An antibody Fv against bovine uteroglobin

The target is uteroglobin from Bos taurus: EVCPSLLYVLGNLIAGTPSSFEATLEPFSPDEDMKEATSQLKTLVDTLSPKAKDSMLELMMKIIQSPECA

The starting heavy (HC) and light (LC) chains, each numbered sequentially: VH: EVQLVQSGAEVKKPGSSVKVSCKASGGTFKFYLVSWVRQAPGQGLEWMGGIIPRLGTANYAQKFQGRVTITADESTSTAYMELSSLRSEDTAVYYCARLDVFPFYDPASWGQGTLVTVSS VL: NFMLTQPHSVSESPGKTVTISCTRSSGRIRSLFLYWYQQRPGSAPTTVIYRYDKRPSGVPDRFSGSIDSSSNSASLTISGLKTEDEADYYCQSNDVNFNYMVFGGGTKLTVL

All structures and effects on binding here are computed predictions, not measurements.

Problem: HC F104 lies against target N12, A15 and G16, LC R51 hydrogen-bonds to target Y8, and LC F98 touches target I64. Is HC F104→L / LC R51→L / LC F98→D neutral for binding?

Solution: No, it is predicted to be detrimental, so the starting design remains our baseline. No reliable pose emerges, perhaps because two rings and a hydrogen-bond donor disappear together.

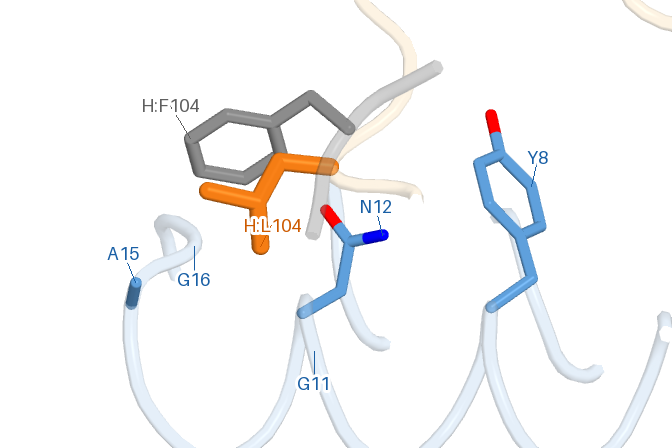
HC F104→L, old side chain gray and new orange, with target N12, A15 and G16 in blue. The close-ups each come from a single predicted structure, whose polar contacts are dashed; the text goes by what most predictions agree on, which may be fewer bonds.

Problem: LC L32 grazes target P4, while LC N97 hydrogen-bonds to target I64 and Q65. Is binding lost with LC L32→P / N97→G?

Solution: Yes, predicted binding declines. The pose is uncertain, but proline may restrict the first LC loop unfavorably.

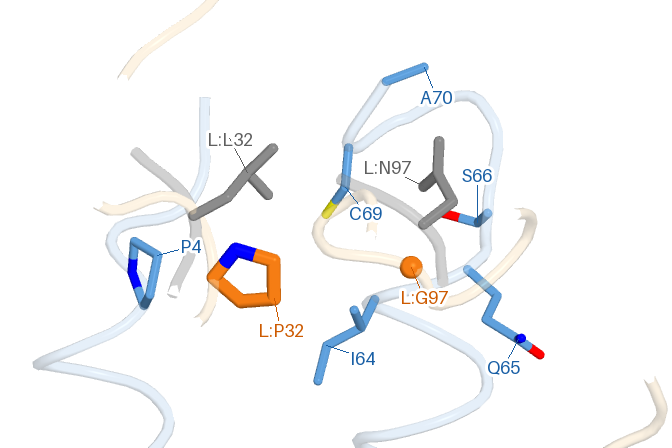
LC L32→P / N97→G with target P4, I64 and Q65.

Problem: HC P103 rests on target G11 and L57, LC S31 skims the target's N-terminus, and LC F98 meets target I64. Does HC P103→T / LC S31→Y / LC F98→W make a better or worse binder?

Solution: A worse one, as modelled. Without a dependable pose, contacts cannot tell us why.

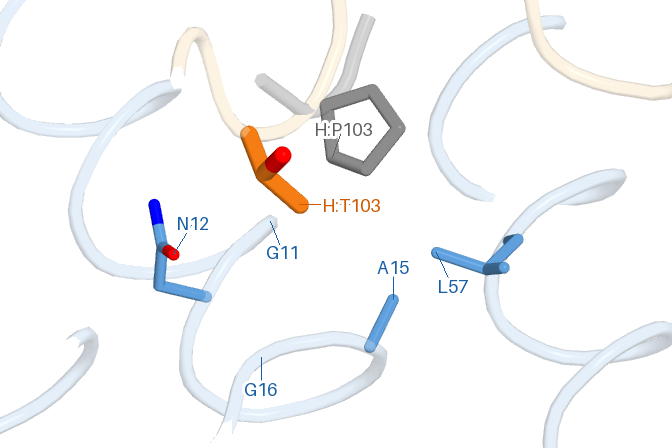
HC P103→T with target G11 and L57.

Problem: Consider HC D106→N / LC D95→G / LC V96→F / LC Y100→N. Of these, only LC V96 reaches the target, brushing I64, C69 and A70. Does binding rise, fall or hold?

Solution: It is predicted to hold. LC F96 meets target E1, and the other three still make no lasting contact, which may explain their tolerance.

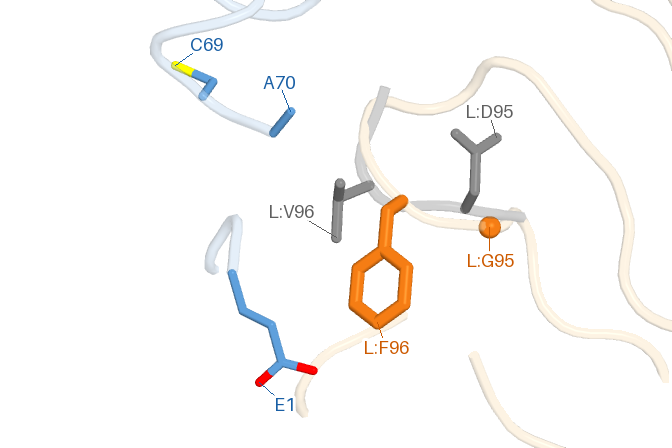
LC D95→G / V96→F with target E1, C69 and A70.

Problem: HC P103 contacts target G11 and L57, while LC R28 and S31 graze target E1. Is HC P103→L / LC R28→Y / LC S31→L a neutral change?

Solution: Yes, neutral by prediction. HC L103 keeps proline's partners and adds a backbone hydrogen bond to target N12, while LC L31 meets target E1. The proline ring seems dispensable.

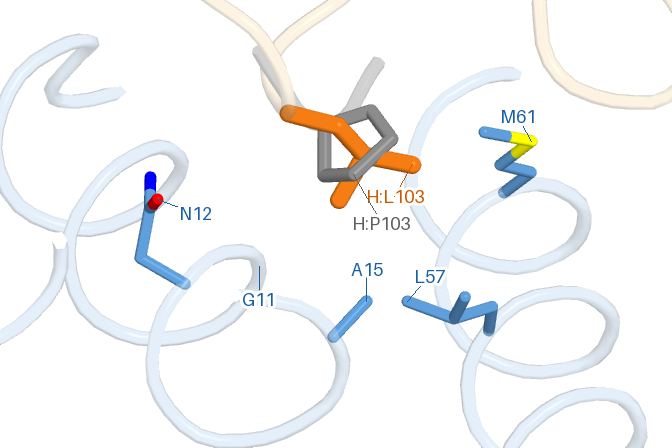
HC P103→L with target G11, N12 and L57.

Problem: HC F102, in the third loop, nestles among target helix residues G11, L57, M60, M61 and I64. LC R30 skims target P4, and LC R51 bonds to target Y8. Is binding lost with HC F102→N / LC R30→W / LC R51→L?

Solution: Yes, predicted binding falls sharply, leaving no trustworthy pose. Polar asparagine probably suits that greasy patch poorly, though the other substitutions may contribute.

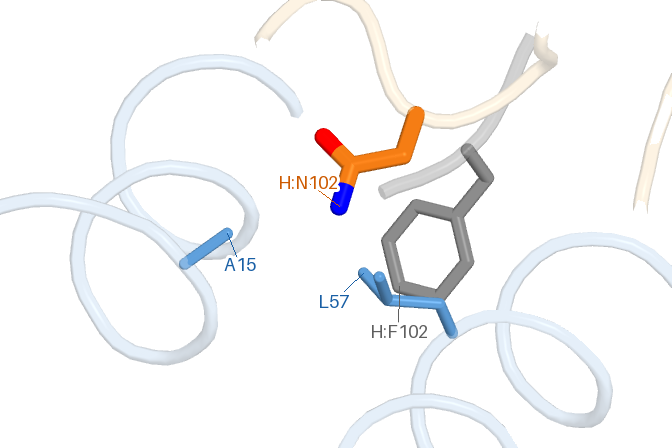
HC F102→N with target A15 and L57, the old binder overlaid on the new pose.

Problem: HC F102 occupies that hydrophobic patch, LC V96 brushes target I64, and LC N97 bonds to target I64 and Q65. Would you judge HC F102→L / LC V96→M / LC N97→L better or worse?

Solution: Far worse, by prediction, with no credible pose. Leucine is hydrophobic too, so the patch may need a ring's size and shape, but this candidate does not isolate that substitution.

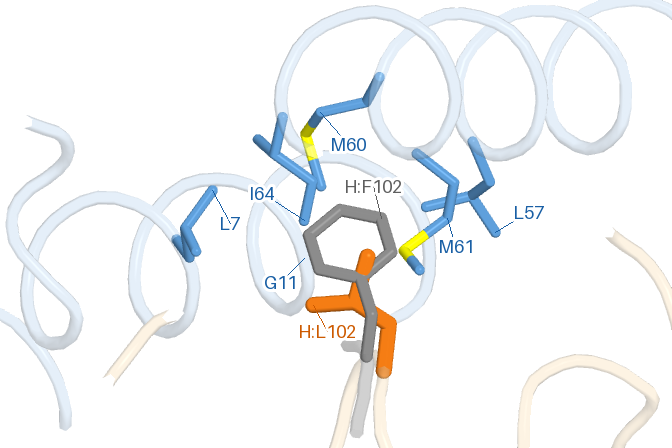
HC F102→L with target L57, M60, M61 and I64.

Problem: Consider HC I52→L / LC V96→F. The isoleucine grazes target M61 and Q65, the valine target I64, C69 and A70. Is binding raised, lowered or preserved?

Solution: Preserved, in the model. HC L52 settles against target M61 and Q65, and LC F96 against target C3, L7, I64 and C69. However, the pose shifts and HC F102 and P103 lose contacts, possibly cancelling the gains.

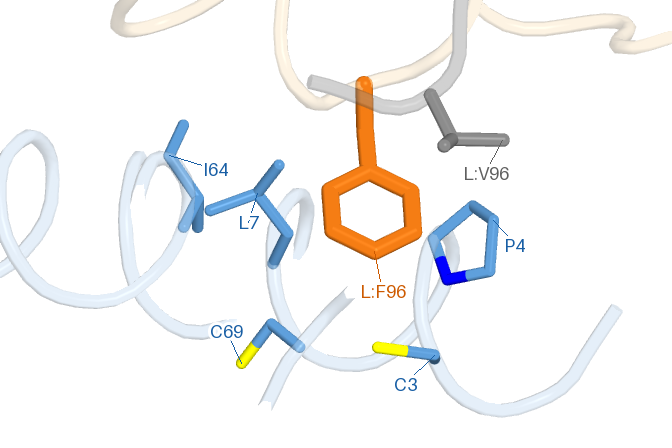
LC V96→F with target C3, L7, I64 and C69, the old binder overlaid on the new pose.

Problem: LC L32 touches target P4 lightly, and LC F33 more firmly. Is LC L32→Y / F33→I neutral as far as binding goes?

Solution: Yes, computed binding is similar. LC Y32 stays peripheral and LC I33 still covers target P4, suggesting that this contact needs no aromatic ring.

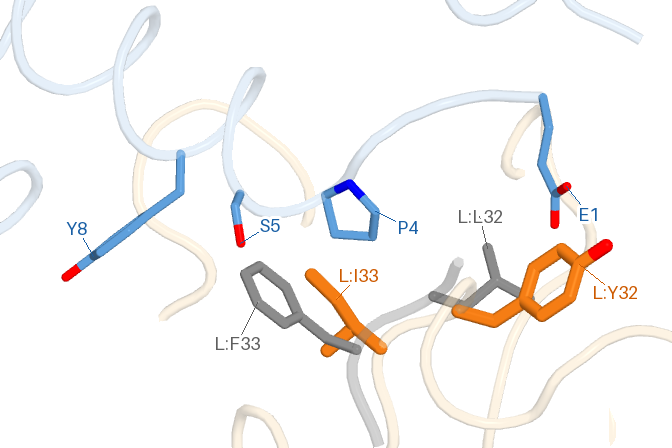
LC L32→Y / F33→I with target E1 and P4.

Problem: HC Y105 and LC R51 both lean on target Y8, the arginine also hydrogen-bonding to it, while LC G27 has no stable partner. Does HC Y105→W / LC G27→K / LC R51→M cost binding?

Solution: Yes, binding is expected to decline, and the pose is unresolved. Methionine cannot replace arginine as a hydrogen-bond donor, and tryptophan may crowd the site.

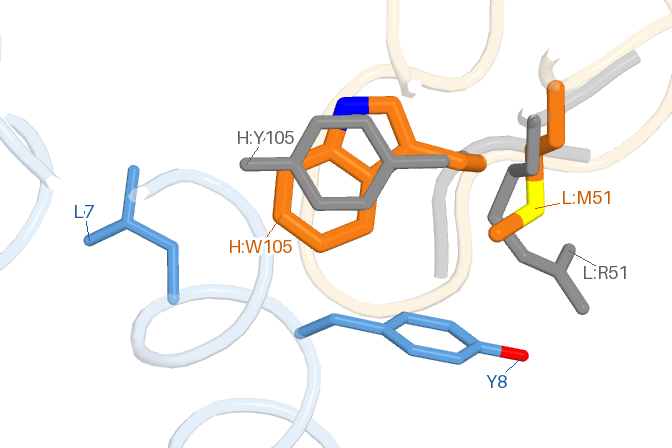
HC Y105→W / LC R51→M with target L7 and Y8.

Problem: HC D100 and D106 lack lasting contacts, LC S31 skims target E1, and LC N99 skims target Q65. Is the binder better or worse with HC D100→E / HC D106→H / LC S31→D / LC N99→D?

Solution: Neither; predicted binding stays comparable. LC D31 puts a negative charge near that of target E1, a repulsion that a mobile chain end may accommodate.

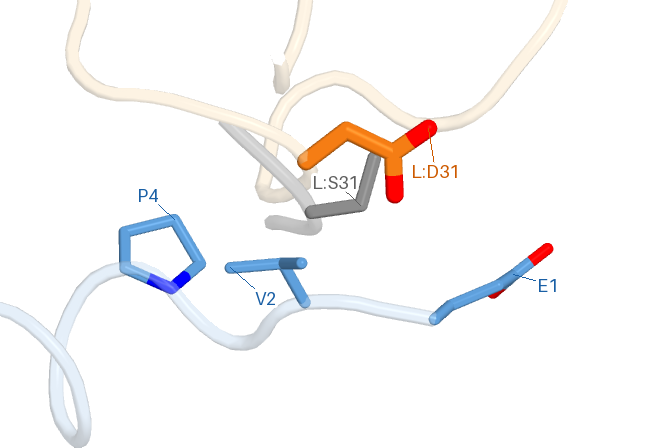
LC S31→D with target E1, V2 and P4.

Problem: Consider HC D100→E / LC S31→D / LC N99→D, the same peripheral substitutions with HC D106 left alone. Does this raise, lower or preserve binding?

Solution: It preserves modelled binding. The like charges remain close, and comparing the two candidates suggests that histidine at HC 106 matters little.

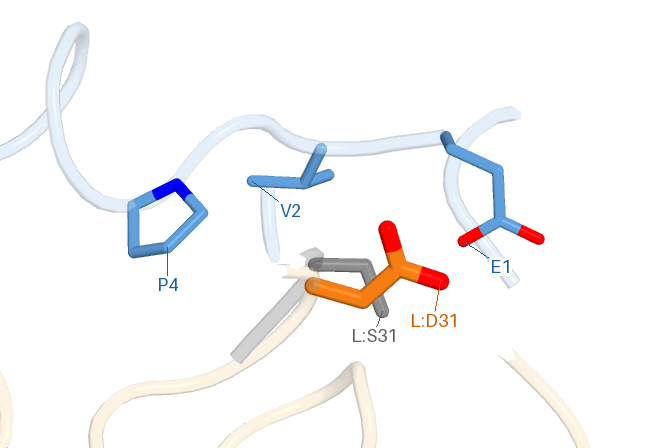
LC S31→D beside target E1, V2 and P4.

Problem: HC I52 grazes target M61 and Q65, HC A108 has no regular partner, LC L32 brushes target P4, and LC N97 bonds to target I64 and Q65. Is HC I52→L / HC A108→V / LC L32→G / LC N97→G neutral?

Solution: No, it is predicted to be beneficial, and all four substitutions enter the baseline. HC L52 lies against target M61 and Q65, while LC G97 keeps the backbone bond to Q65. Closer packing and freer loops may cooperate, since neither HC I52→L nor LC N97→G brought a gain in its earlier company.

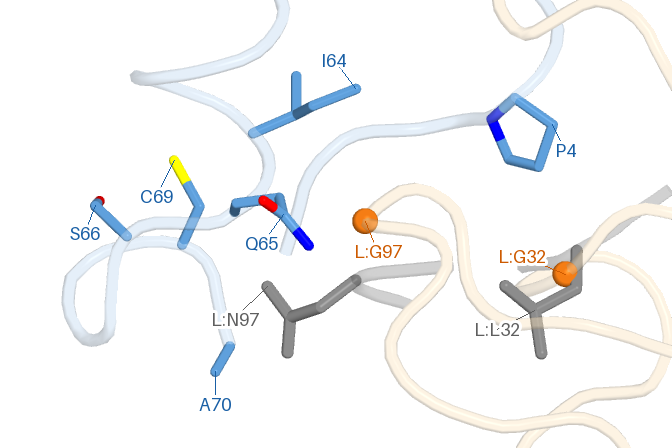
LC L32→G / N97→G with target P4, I64 and Q65.

Problem: HC V101 now touches target M61, and LC G97 bonds to target Q65. Is binding lost with HC V101→I / LC G97→S?

Solution: No, predicted binding is preserved, and the baseline stands. Both contacts persist, and LC S97 adds hydrogen bonds to the backbone of target I64 and C69. These may merely replace bonds to water.

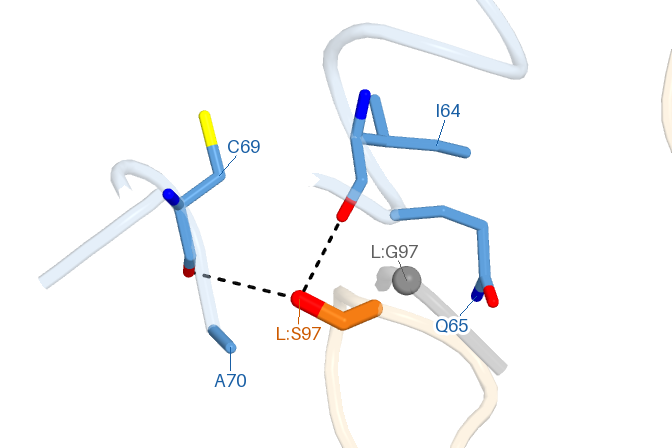
LC G97→S with target I64, Q65 and C69.

Problem: HC L55 rests on target E58, M61 and K62, HC F102 fills the hydrophobic patch, and HC F104 meets target N12. Could you say whether HC L55→W / F102→L / F104→Y makes a better or worse binder?

Solution: A worse one, by prediction. HC W55 bonds to target E58's backbone and HC Y104 reaches target G16, but HC L102 loses target L7, G11 and M61. HC F31 and L52 also leave M61, so thinner hydrophobic coverage is a plausible cause.

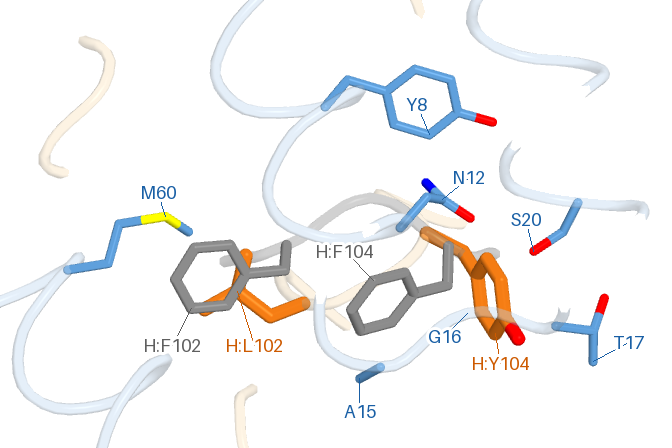
HC F102→L / F104→Y with target N12, G16 and M60.

Problem: Consider HC P103→M / LC G32→W / LC G97→Y. HC P103 skims target Y8 and N12, LC G32 skims target P4, and LC G97 bonds to target Q65. Does binding rise, fall or hold?

Solution: It holds, as computed. HC M103 meets target Y8, LC W32 target P4 and L7, and LC Y97 target Q65, P67 and A70. Contacts lost elsewhere, including those of LC V96, may offset these.

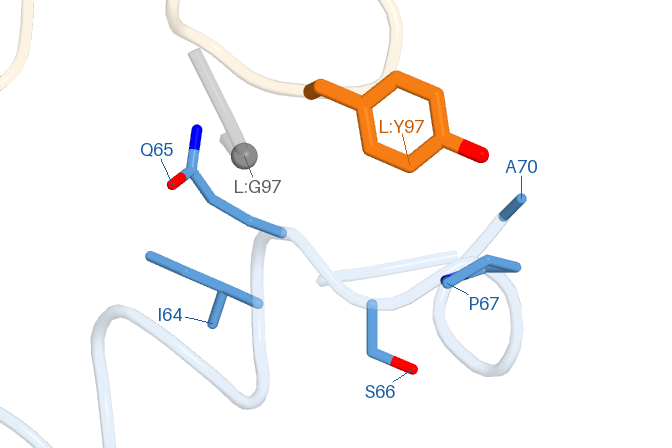
LC G97→Y with target Q65, P67 and A70.

Problem: HC F29 has no lasting contact, LC V96 sits against target V2 and P4, and LC F98 grazes target I64 and Q65. Is HC F29→S / LC V96→F / LC F98→L neutral?

Solution: No, it is predicted to be slightly beneficial, and becomes the baseline. None of the new side chains makes firm contact, so the gain may be indirect: LC R28 forms a salt bridge and LC S31 a hydrogen bond with target E1, while LC F33 reaches target Y8.

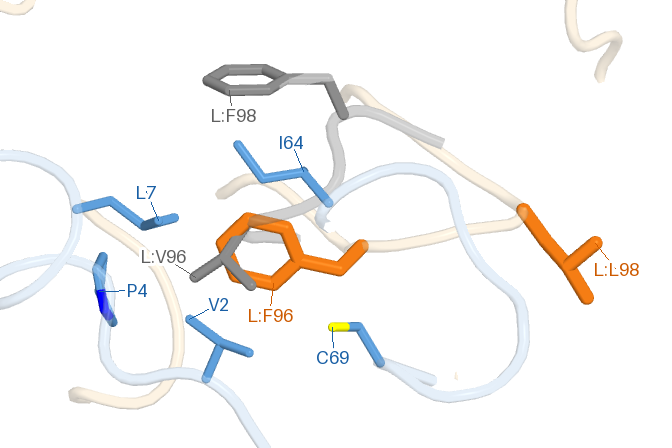
LC V96→F / F98→L with target V2, P4 and I64, the old binder overlaid on the new pose.

Problem: HC F104 contacts target N12, LC G32 and Y52 brush target P4, and LC D53 has no stable partner. Is binding lost with HC F104→G / LC G32→P / LC Y52→E / LC D53→N?

Solution: Yes, modelled binding declines. HC G104 only grazes the target, and LC P32 meets target P4 while LC F33 loses it. The missing ring, the stiffer loop or both may be responsible.

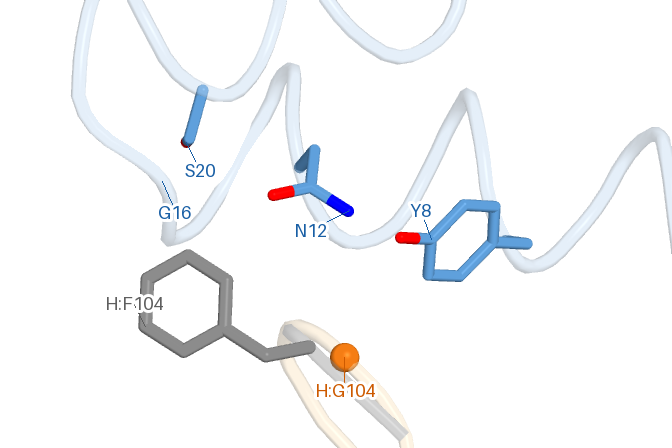
HC F104→G with target Y8, N12 and G16.

Problem: HC Y105 lies against target L7 and Y8, while LC N99 makes no consistent contact. Does HC Y105→F / LC N99→K give a better or worse binder?

Solution: A better one, by prediction, and both substitutions are kept. HC F105 retains both partners, LC K99 lies along target Q65, and LC G97 regains its backbone bond there. Shedding the hydroxyl may suit nonpolar target L7, and lysine offers longer reach, but we cannot separate their effects.

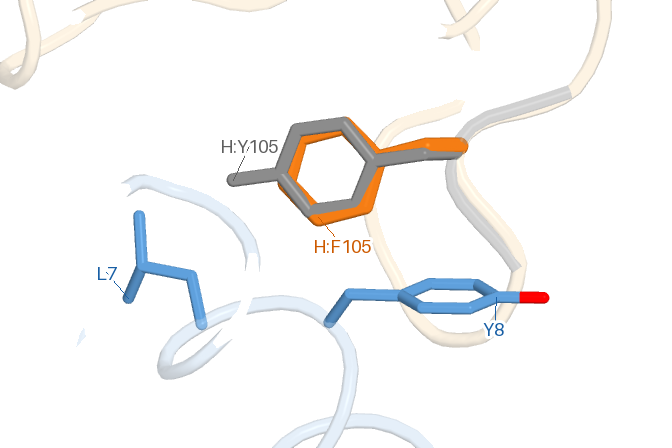
HC Y105→F with target L7 and Y8.

This candidate is the best overall: VH: EVQLVQSGAEVKKPGSSVKVSCKASGGTSKFYLVSWVRQAPGQGLEWMGGILPRLGTANYAQKFQGRVTITADESTSTAYMELSSLRSEDTAVYYCARLDVFPFFDPVSWGQGTLVTVSS VL: NFMLTQPHSVSESPGKTVTISCTRSSGRIRSGFLYWYQQRPGSAPTTVIYRYDKRPSGVPDRFSGSIDSSSNSASLTISGLKTEDEADYYCQSNDFGLKYMVFGGGTKLTVL

It carries HC F29→S / I52→L / Y105→F / A108→V and LC L32→G / V96→F / N97→G / F98→L / N99→K. Its predicted binding is far better than the starting design's, with moderate confidence in the modelled interface.

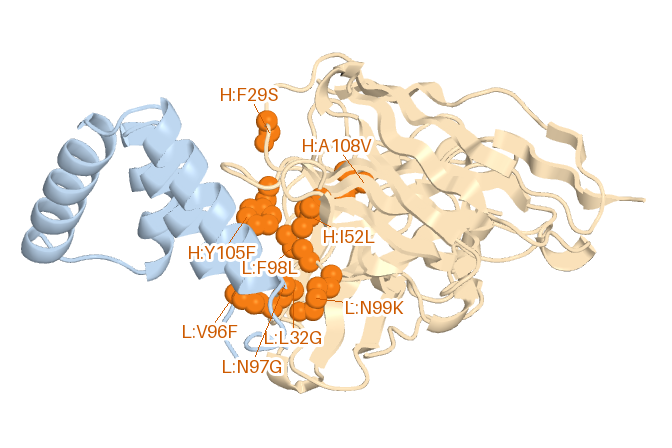
The final complex, target pale blue and binder pale orange, with side chains that differ from the start as orange spheres.

What, then, does this target want? The predictions favor hydrophobic coverage of its helices, with phenylalanine at HC 102 against target L57, M60 and M61, supported by HC F31, L52 and L55 around M61. They also favor phenylalanines at HC 104 and 105, against target N12 and Y8 respectively, and LC R51 hydrogen-bonding to Y8. Around this core, HC K30 and R54 pair with target D54 and E58, while the third LC loop meets target I64 and Q65 through packing and backbone bonds.

The predictions disfavor candidates that shrink HC F102 or F104, make LC R51 nonpolar, or put proline at LC 32, although each of these came with other substitutions. HC 100 and 106 appear tolerant, and extra contacts at the rim often leave predicted binding unchanged.